# Side-chain swaps in a minibinder against an OspD family protein

The target is an OspD family protein from Borreliella.

Target sequence: MEQVSDEIEQVSDEIKQVSDEIKQVSDEIKQVSDEIKQVSDEIKQVSDEIKQVSDEIKQVSDEIKQVSDEIKQAKEAVEIAWKATVKVKDELIDVENAVKEALDKIKTETANNSKLADIEEVAELVLQIAKNVVEIAQEVVALLNT

Starting minibinder sequence: NRRRIRRISRNIRRAARQIRRAYRKLERLLEEGEDPEITEELLKFVEVLDRVDRFLSSVVEALAR

A model of the two together, with the target as the first chain:
Amino acid sequence: MEQVSDEIEQVSDEIKQVSDEIKQVSDEIKQVSDEIKQVSDEIKQVSDEIKQVSDEIKQVSDEIKQVSDEIKQAKEAVEIAWKATVKVKDELIDVENAVKEALDKIKTETANNSKLADIEEVAELVLQIAKNVVEIAQEVVALLNT
Amino acid sequence: NRRRIRRISRNIRRAARQIRRAYRKLERLLEEGEDPEITEELLKFVEVLDRVDRFLSSVVEALAR
């Protein structure tokens, strides 16, 4: 009699413990749901910002969006990017010289300063972009090596 | 390291915007240009920009892994 009563109380305690665990899981699920909802709202805001830009830069944006297909190349891409960074850094020095030589040739062939100023502006922009991309690559390699 | 990743992401976005701006300027100059020798040199700028864009894309791919 007393032994059966103890067993019933133990089962009751186990049921109460399971109920508490179910409530805890329910609370955790709600928290995850709220976090997902917040992320969804943030993604929508970013999507709207991207939409405003994309109409102005369709072809360049499409080439950048296709980068996601290149993301499939996992760990070996780190080593490939390192080797490519070193090699392309040397090539970018050659590219810098080629841009300067092309600009000098254009200056020699035209005295009209209205078009020449626009061409010089583009040449400087291209050179600045190349420098910025090399700096980004160096920072990415440093991050991946730590 | 979140601070380094945020800085790198910001610099990538800036470089992408600069690339788009450079393509637009080159497109206008090529449409307005009638001198074939100048057009030939401007196409070299396009080739350089394309190589830089492809390199940036490779760096973004490596970071995403």

All structures and binding effects described here were predicted by computation, and none was measured.

## 1. L29Y

L29Y, in the binder's first helix, lowered predicted affinity. Leucine had nestled against target D118, I119 and V122, whereas tyrosine kept only D118. The binder moved, losing R21's salt bridge to target E121 and E32's backbone hydrogen bond to target K115. The rigid ring probably fitted this patch less well than a branched aliphatic chain, and the starting sequence remained the working design.

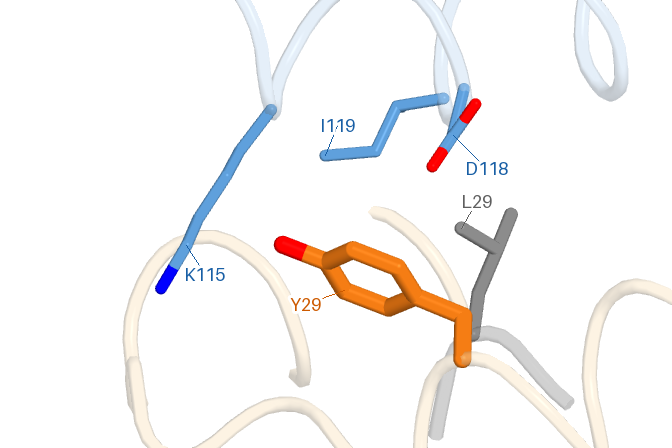
L29Y near target K115, D118 and I119, with the old binder laid onto the new pose and, as in all close-ups, the old side chain gray, the new one orange and target residues blue. These views use one predicted model apiece and draw its polar contacts as dashes; a bond that most other predictions lack is treated as absent in the text.

## 2. L26F

With L26F, also in the first helix, the variant ranked far worse and was dropped. Phenylalanine kept leucine's contact with target V122 and reached V126, but the binder shifted. F55 gained target A84, while V48 lost target V126, L29 lost target D118, and the R21 salt bridge broke. The extra bulk seems to have displaced its neighbors.

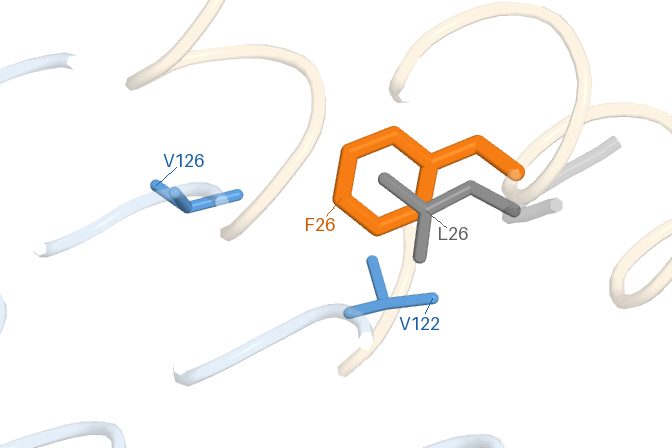
L26F beside target V122 and V126.

## 3. K25E

K25E was predicted to be harmless, though no improvement, so lysine stayed. This first-helix charge reversal removed a salt bridge to target E121 while preserving contact with V122. In the adjusted pose, binder R28 paired with target D118, which may have compensated.

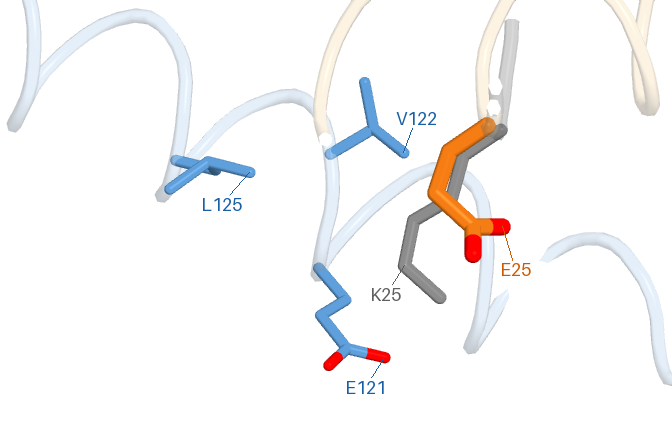
K25E with target E121, V122 and L125.

## 4. R4Y, L49K and L63V

Together, R4Y, L49K and L63V sharply reduced predicted binding and were discarded. The variant could not be placed reliably on the target, so its contacts are unknown. Previously, first-helix R4 had rested on target L143, while in the second helix L49 had grazed target I129 and L63 had grazed V140 and L143. Putting a charge beside hydrophobic I129 is a plausible cause, but no swap was tested alone.

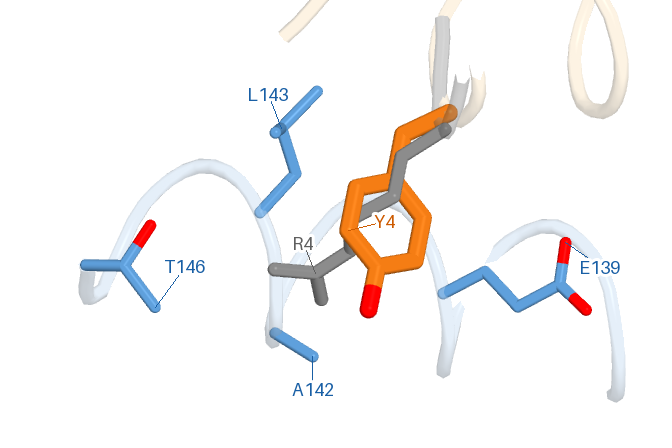
R4Y near target E139, A142, L143 and T146, with the variant laid onto the earlier design's pose.

## 5. E32D

E32D, at the end of the first helix, left predicted binding unchanged and was not adopted. Glutamate had made a backbone hydrogen bond with target K115, which the shorter aspartate only brushed after the binder moved. That bond apparently contributed little.

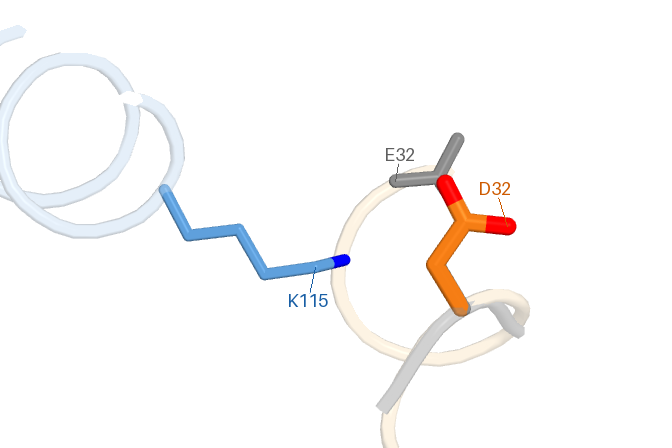
E32D and target K115, with the old binder laid onto the new pose.

## 6. E41W

The second-helix swap E41W was expected neither to help nor to hurt. Glutamate had lain along target A102, K105 and I106, but tryptophan, despite its size, touched only A102. As the binder resettled, I38 traded target T110 for I119, E37 escaped the like charge of target E109, and R21 lost its salt bridge. These changes may have canceled out, and the working design kept E41.

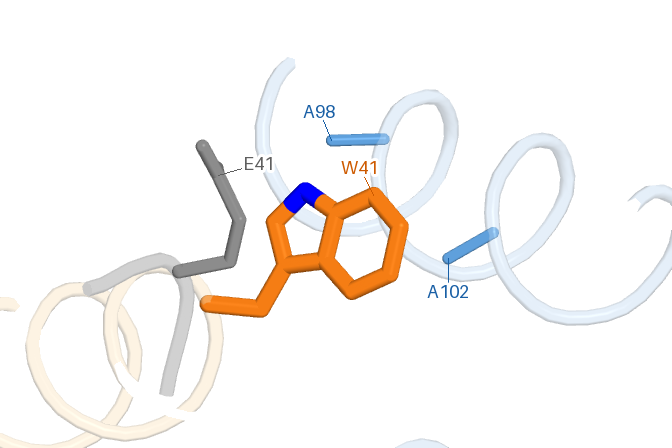
E41W near target A98 and A102, with the old binder laid onto the new pose.

## 7. N11D, T39A and D53N

N11D, T39A and D53N together raised predicted affinity, and this variant became the working design. The swapped residues' own contacts hardly explain it. In the first helix, D11 still touched target I136 but sat near the like charge of E139. In the second, position 39 had no lasting contact before or after, and N53 only skimmed target V133 and I136.

The binder did reseat, bringing I38, L42 and L49 against target I119, A123 and A130, respectively. This hydrophobic packing may have outweighed the loss of the R7 and R21 salt bridges and the E32 hydrogen bond.

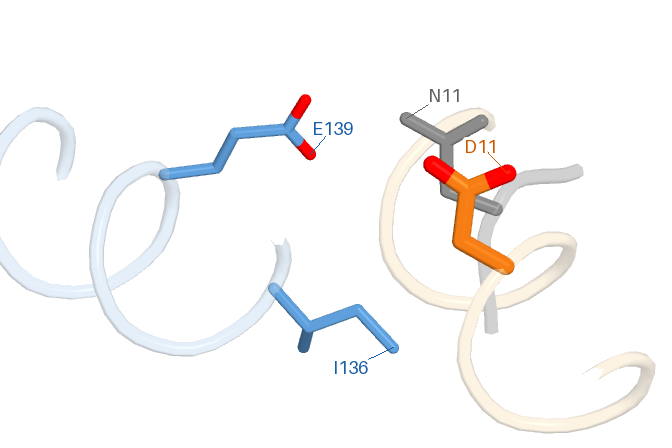
N11D beside target I136 and E139, with the old binder laid onto the new pose.

## 8. D11K, E34R and I38Y

The combination of D11K, E34R and I38Y ranked better and was carried forward. Lysine 11 replaced the repulsion with salt bridges to target E135 and E139, still touching I136. In the binder's loop, position 34 switched salt-bridge partners from target K115 to D118. Tyrosine 38 kept target I119, added I106 and E109, and hydrogen-bonded to E109.

Nearby, binder D35 gained target L116, and L42 gained I119 and V122. Both charge matching and fuller packing could have contributed, so no single swap earned the credit.

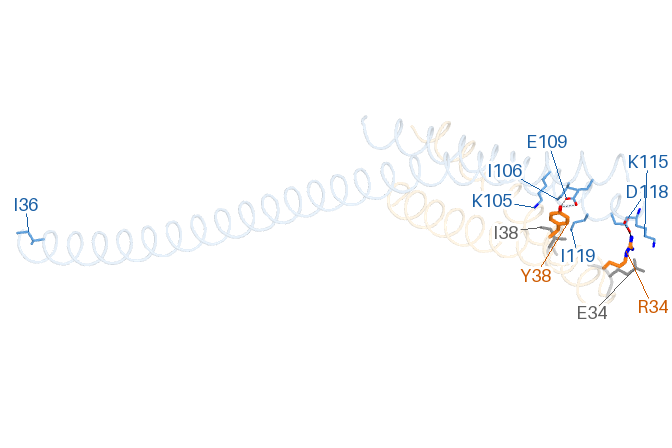
I38Y and E34R among target I106, E109, K115, D118 and I119.

## 9. V52A

V52A, in the second helix, improved predicted binding and joined the working design. Valine had contacted target V88, L92 and V133, while alanine retained only L92. Binder L49 gained target V95, although R34 lost its packing against target D118 and L42 lost V122. The contacts alone do not explain the gain; alanine may have relieved crowding, or helped through its greater preference for helices.

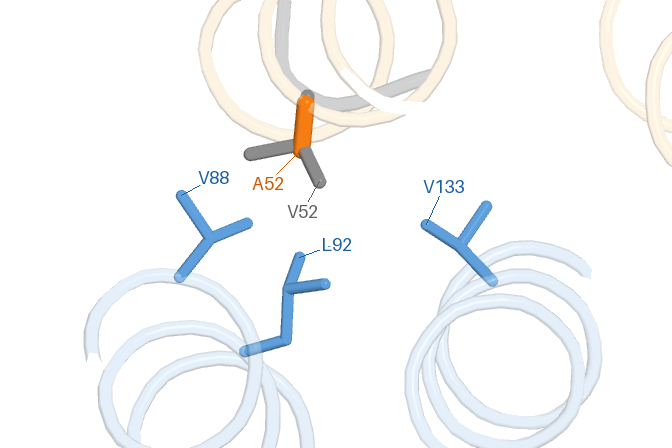
V52A facing target V88, L92 and V133.

## 10. Q18L, F45I and L63A

Swapping in Q18L, F45I and L63A left predicted affinity about level, and none was kept. First-helix L18 gave up glutamine's hydrogen bond to target N132 but spread from I129 onto L125 and Q128. In the second helix, I45 kept target V99 and exchanged A98 for V126, while A63 lost target L144 and nearly lost L143. New contacts from binder I8 to target L143 and binder L42 to target V126 may have helped balance the losses.

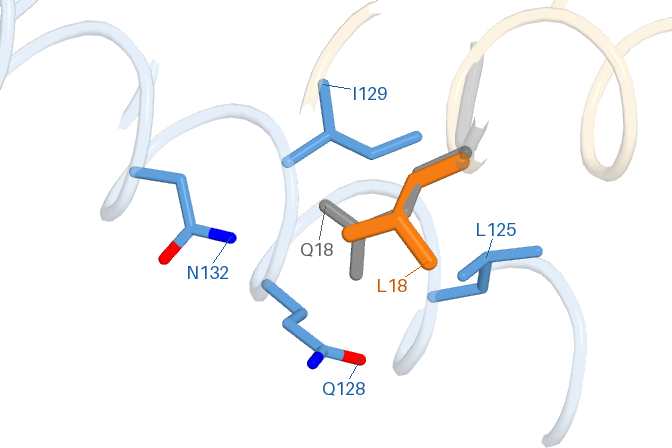
Q18L with target L125, Q128, I129 and N132.

## 11. S9Q, L29F and A39S

S9Q, L29F and A39S were expected to hurt badly as a set and were rejected. Neither Q9 nor S39 held onto the target, and F29 kept target I119 but lost D118. The binder shifted, gaining contacts through R7, I8 and Y38, but L42 lost target I119 and A123, and K11 lost its bridge to target E135. Given the L29Y result, the ring at 29 is the likeliest cause, though it was not isolated here.

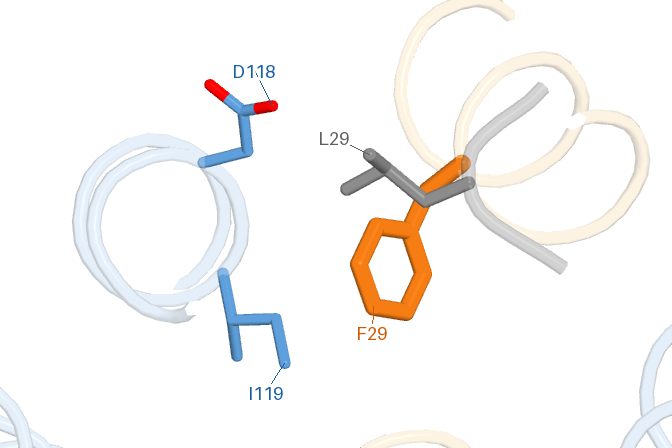
L29F near target D118 and I119, with the old binder laid onto the new pose.

## 12. L42R

For L42R, in the second helix, predicted affinity was far lower, so leucine stayed. It had sat against target I119 and A123, whereas arginine found no stable partner. In the altered pose, binder F45 slid from target A98 and V99 to A123 and V126, and the R34 salt bridge disappeared. A long, charged side chain probably could not be accommodated on this nonpolar surface.

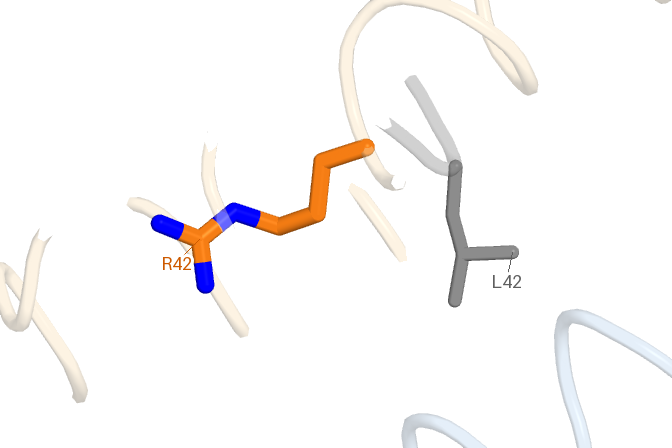
L42R, with the old binder laid onto the new pose and no target residue close enough to draw.

## 13. D35L, F45L and L56W

D35L, F45L and L56W were jointly predicted to be very harmful and were not retained. In the loop, L35 added target I119 to its L116 contact. In the second helix, L45 kept target V99 but lost A98, and W56 kept target I136 and A137 while leaving V140 for T85 and V88. Its binder neighbors F55 and V59 lost target A84 and V140, respectively. Tryptophan may have crowded this end of the interface, although the other swaps could share the blame.

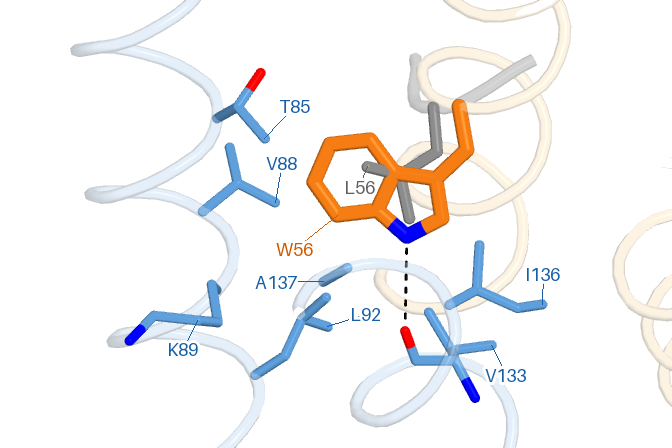
L56W among target T85, V88, I136 and A137.

## 14. R34Y, Y38I and N53L

The variant with R34Y, Y38I and N53L ranked much worse, leaving the working design as it was. Loop residue Y34 touched target K115 and I119 but lacked arginine's salt bridge to D118. I38 kept target I106 and I119 while losing E109 and its hydrogen bond. L53, like asparagine, only skimmed target V133 and I136. Losing both polar links around the loop may have been costly, but their separate effects are unknown.

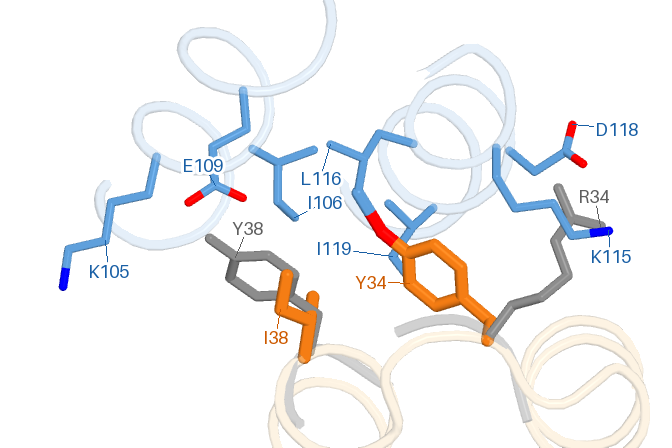
Y38I and R34Y near target I106, E109, K115, D118 and I119.

## 15. R4S, R7I and L63V

R4S, R7I and L63V, near the binder's two ends, made no clear difference to predicted binding and were set aside. S4 retained only a faint touch on target L143, position 7 remained unengaged, and V63 kept target L143 but lost L144. Binder I8 picked up target L143. This tolerance suggests that L63V alone did not account for variant 4.

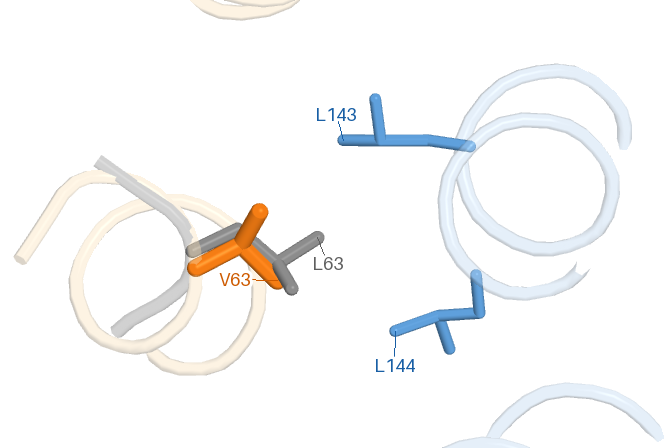
L63V beside target L143 and L144.

## 16. R4N, R7K and V48Y

With R4N, R7K and V48Y, predicted affinity held steady, and the working design stood. N4 lost target L143, and K7 made no persistent contact. In the second helix, V48 had merely grazed target V95, whereas tyrosine lay against L92 and V95 and hydrogen-bonded to E91. Binder F45 also gained target V95. There seemed to be room for a ring at 48, but the added contacts brought no net gain.

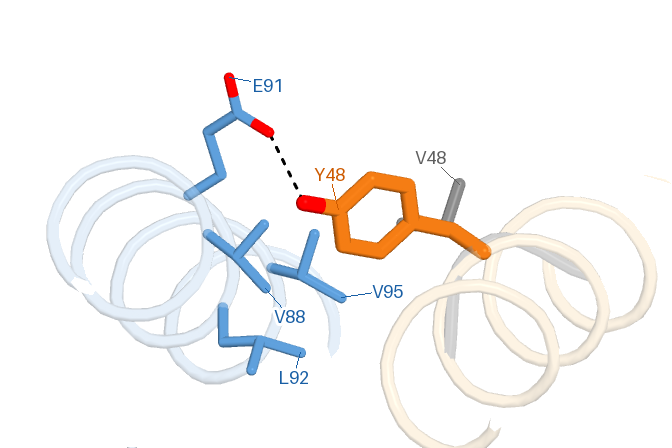
V48Y with target V88, E91, L92 and V95.

## 17. K11R, Y38T and L49Q

The swaps K11R, Y38T and L49Q proved neutral in the prediction and were not taken up. R11 preserved the salt bridges to target E135 and E139. T38 kept target I106 and I119 but lost E109, suggesting that tyrosine's hydrogen bond was dispensable in this combination. Q49 kept target V95 and I129, lost A130, and hydrogen-bonded to the backbone of V126, which may have made its polarity tolerable. Binder L29 regained target V122, while binder E32 and D35 approached the like charges of target D118 and E109.

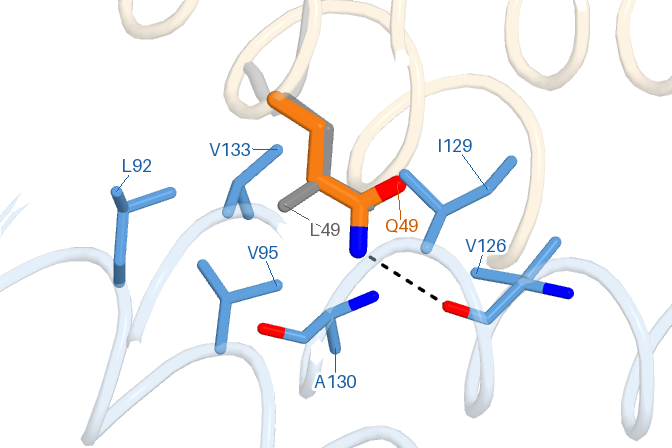
L49Q among target V95, V126, I129 and A130.

## 18. Q18N

Q18N ranked about the same, so glutamine stayed. The shorter first-helix side chain still touched target I129 but lost the hydrogen bond to N132, while binder R34 regained packing against target D118. As with Q18L, that hydrogen bond appeared to be optional.

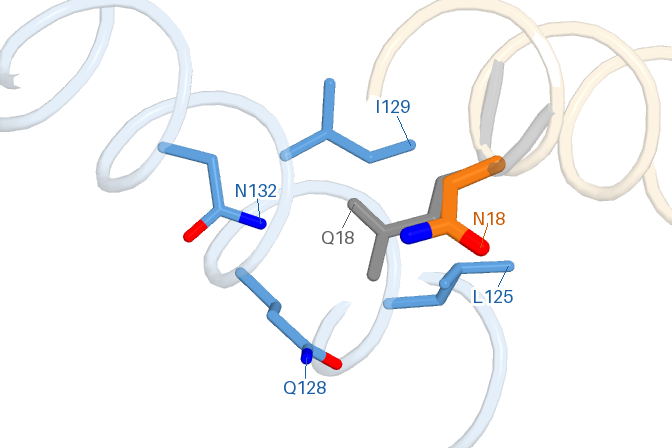
Q18N near target L125, Q128, I129 and N132.

## What this target wants from a binder

Variant 9 was the best design overall, with a confidently modelled interface and much higher predicted affinity than the start. Its net swaps were N11K, E34R, I38Y, T39A, V52A and D53N.

Final minibinder sequence: NRRRIRRISRKIRRAARQIRRAYRKLERLLEEGRDPEYAEELLKFVEVLDRANRFLSSVVEALAR

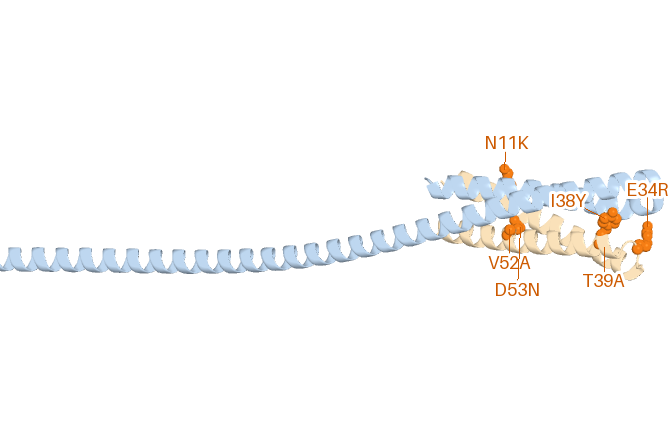
The final complex, with the target pale blue, the binder pale orange and side chains that differ from the start as orange spheres.

The predictions favored two helices laying well-fitted nonpolar side chains along the target's hydrophobic face. In the first, I12, I19 and A22 covered target I136, I129 and L125, followed by L26 on target V122 and L29 on target I119. In the second, L42 met target I119 and A123, while F45, V46, L49, F55, L56 and V59 extended the packing to target V140 and L144. Single swaps supported leucine at 26, 29 and 42, and alanine over valine at 52.

Around this core, the predictions favored positive residues facing target acids: lysine or arginine at 11 for E135 and E139, and arginine at 34 for D118. Position 38 suited a side chain able to cover target I106 and I119, with tyrosine also reaching E109. These preferences came from combined swaps and are less certain. Binder positions 18, 25, 32 and 41 tolerated substitution, as did 4, 7, 48 and 63 in some combinations.

The predictions argued against aromatic rings at 26 and 29 and arginine at 42. More tentatively, they disfavored lysine at 49, tryptophan at 56, and removing the polar links at 34 and 38 together. Overall, they favored side chains that preserved their neighbors' packing over those that simply reached more of the target.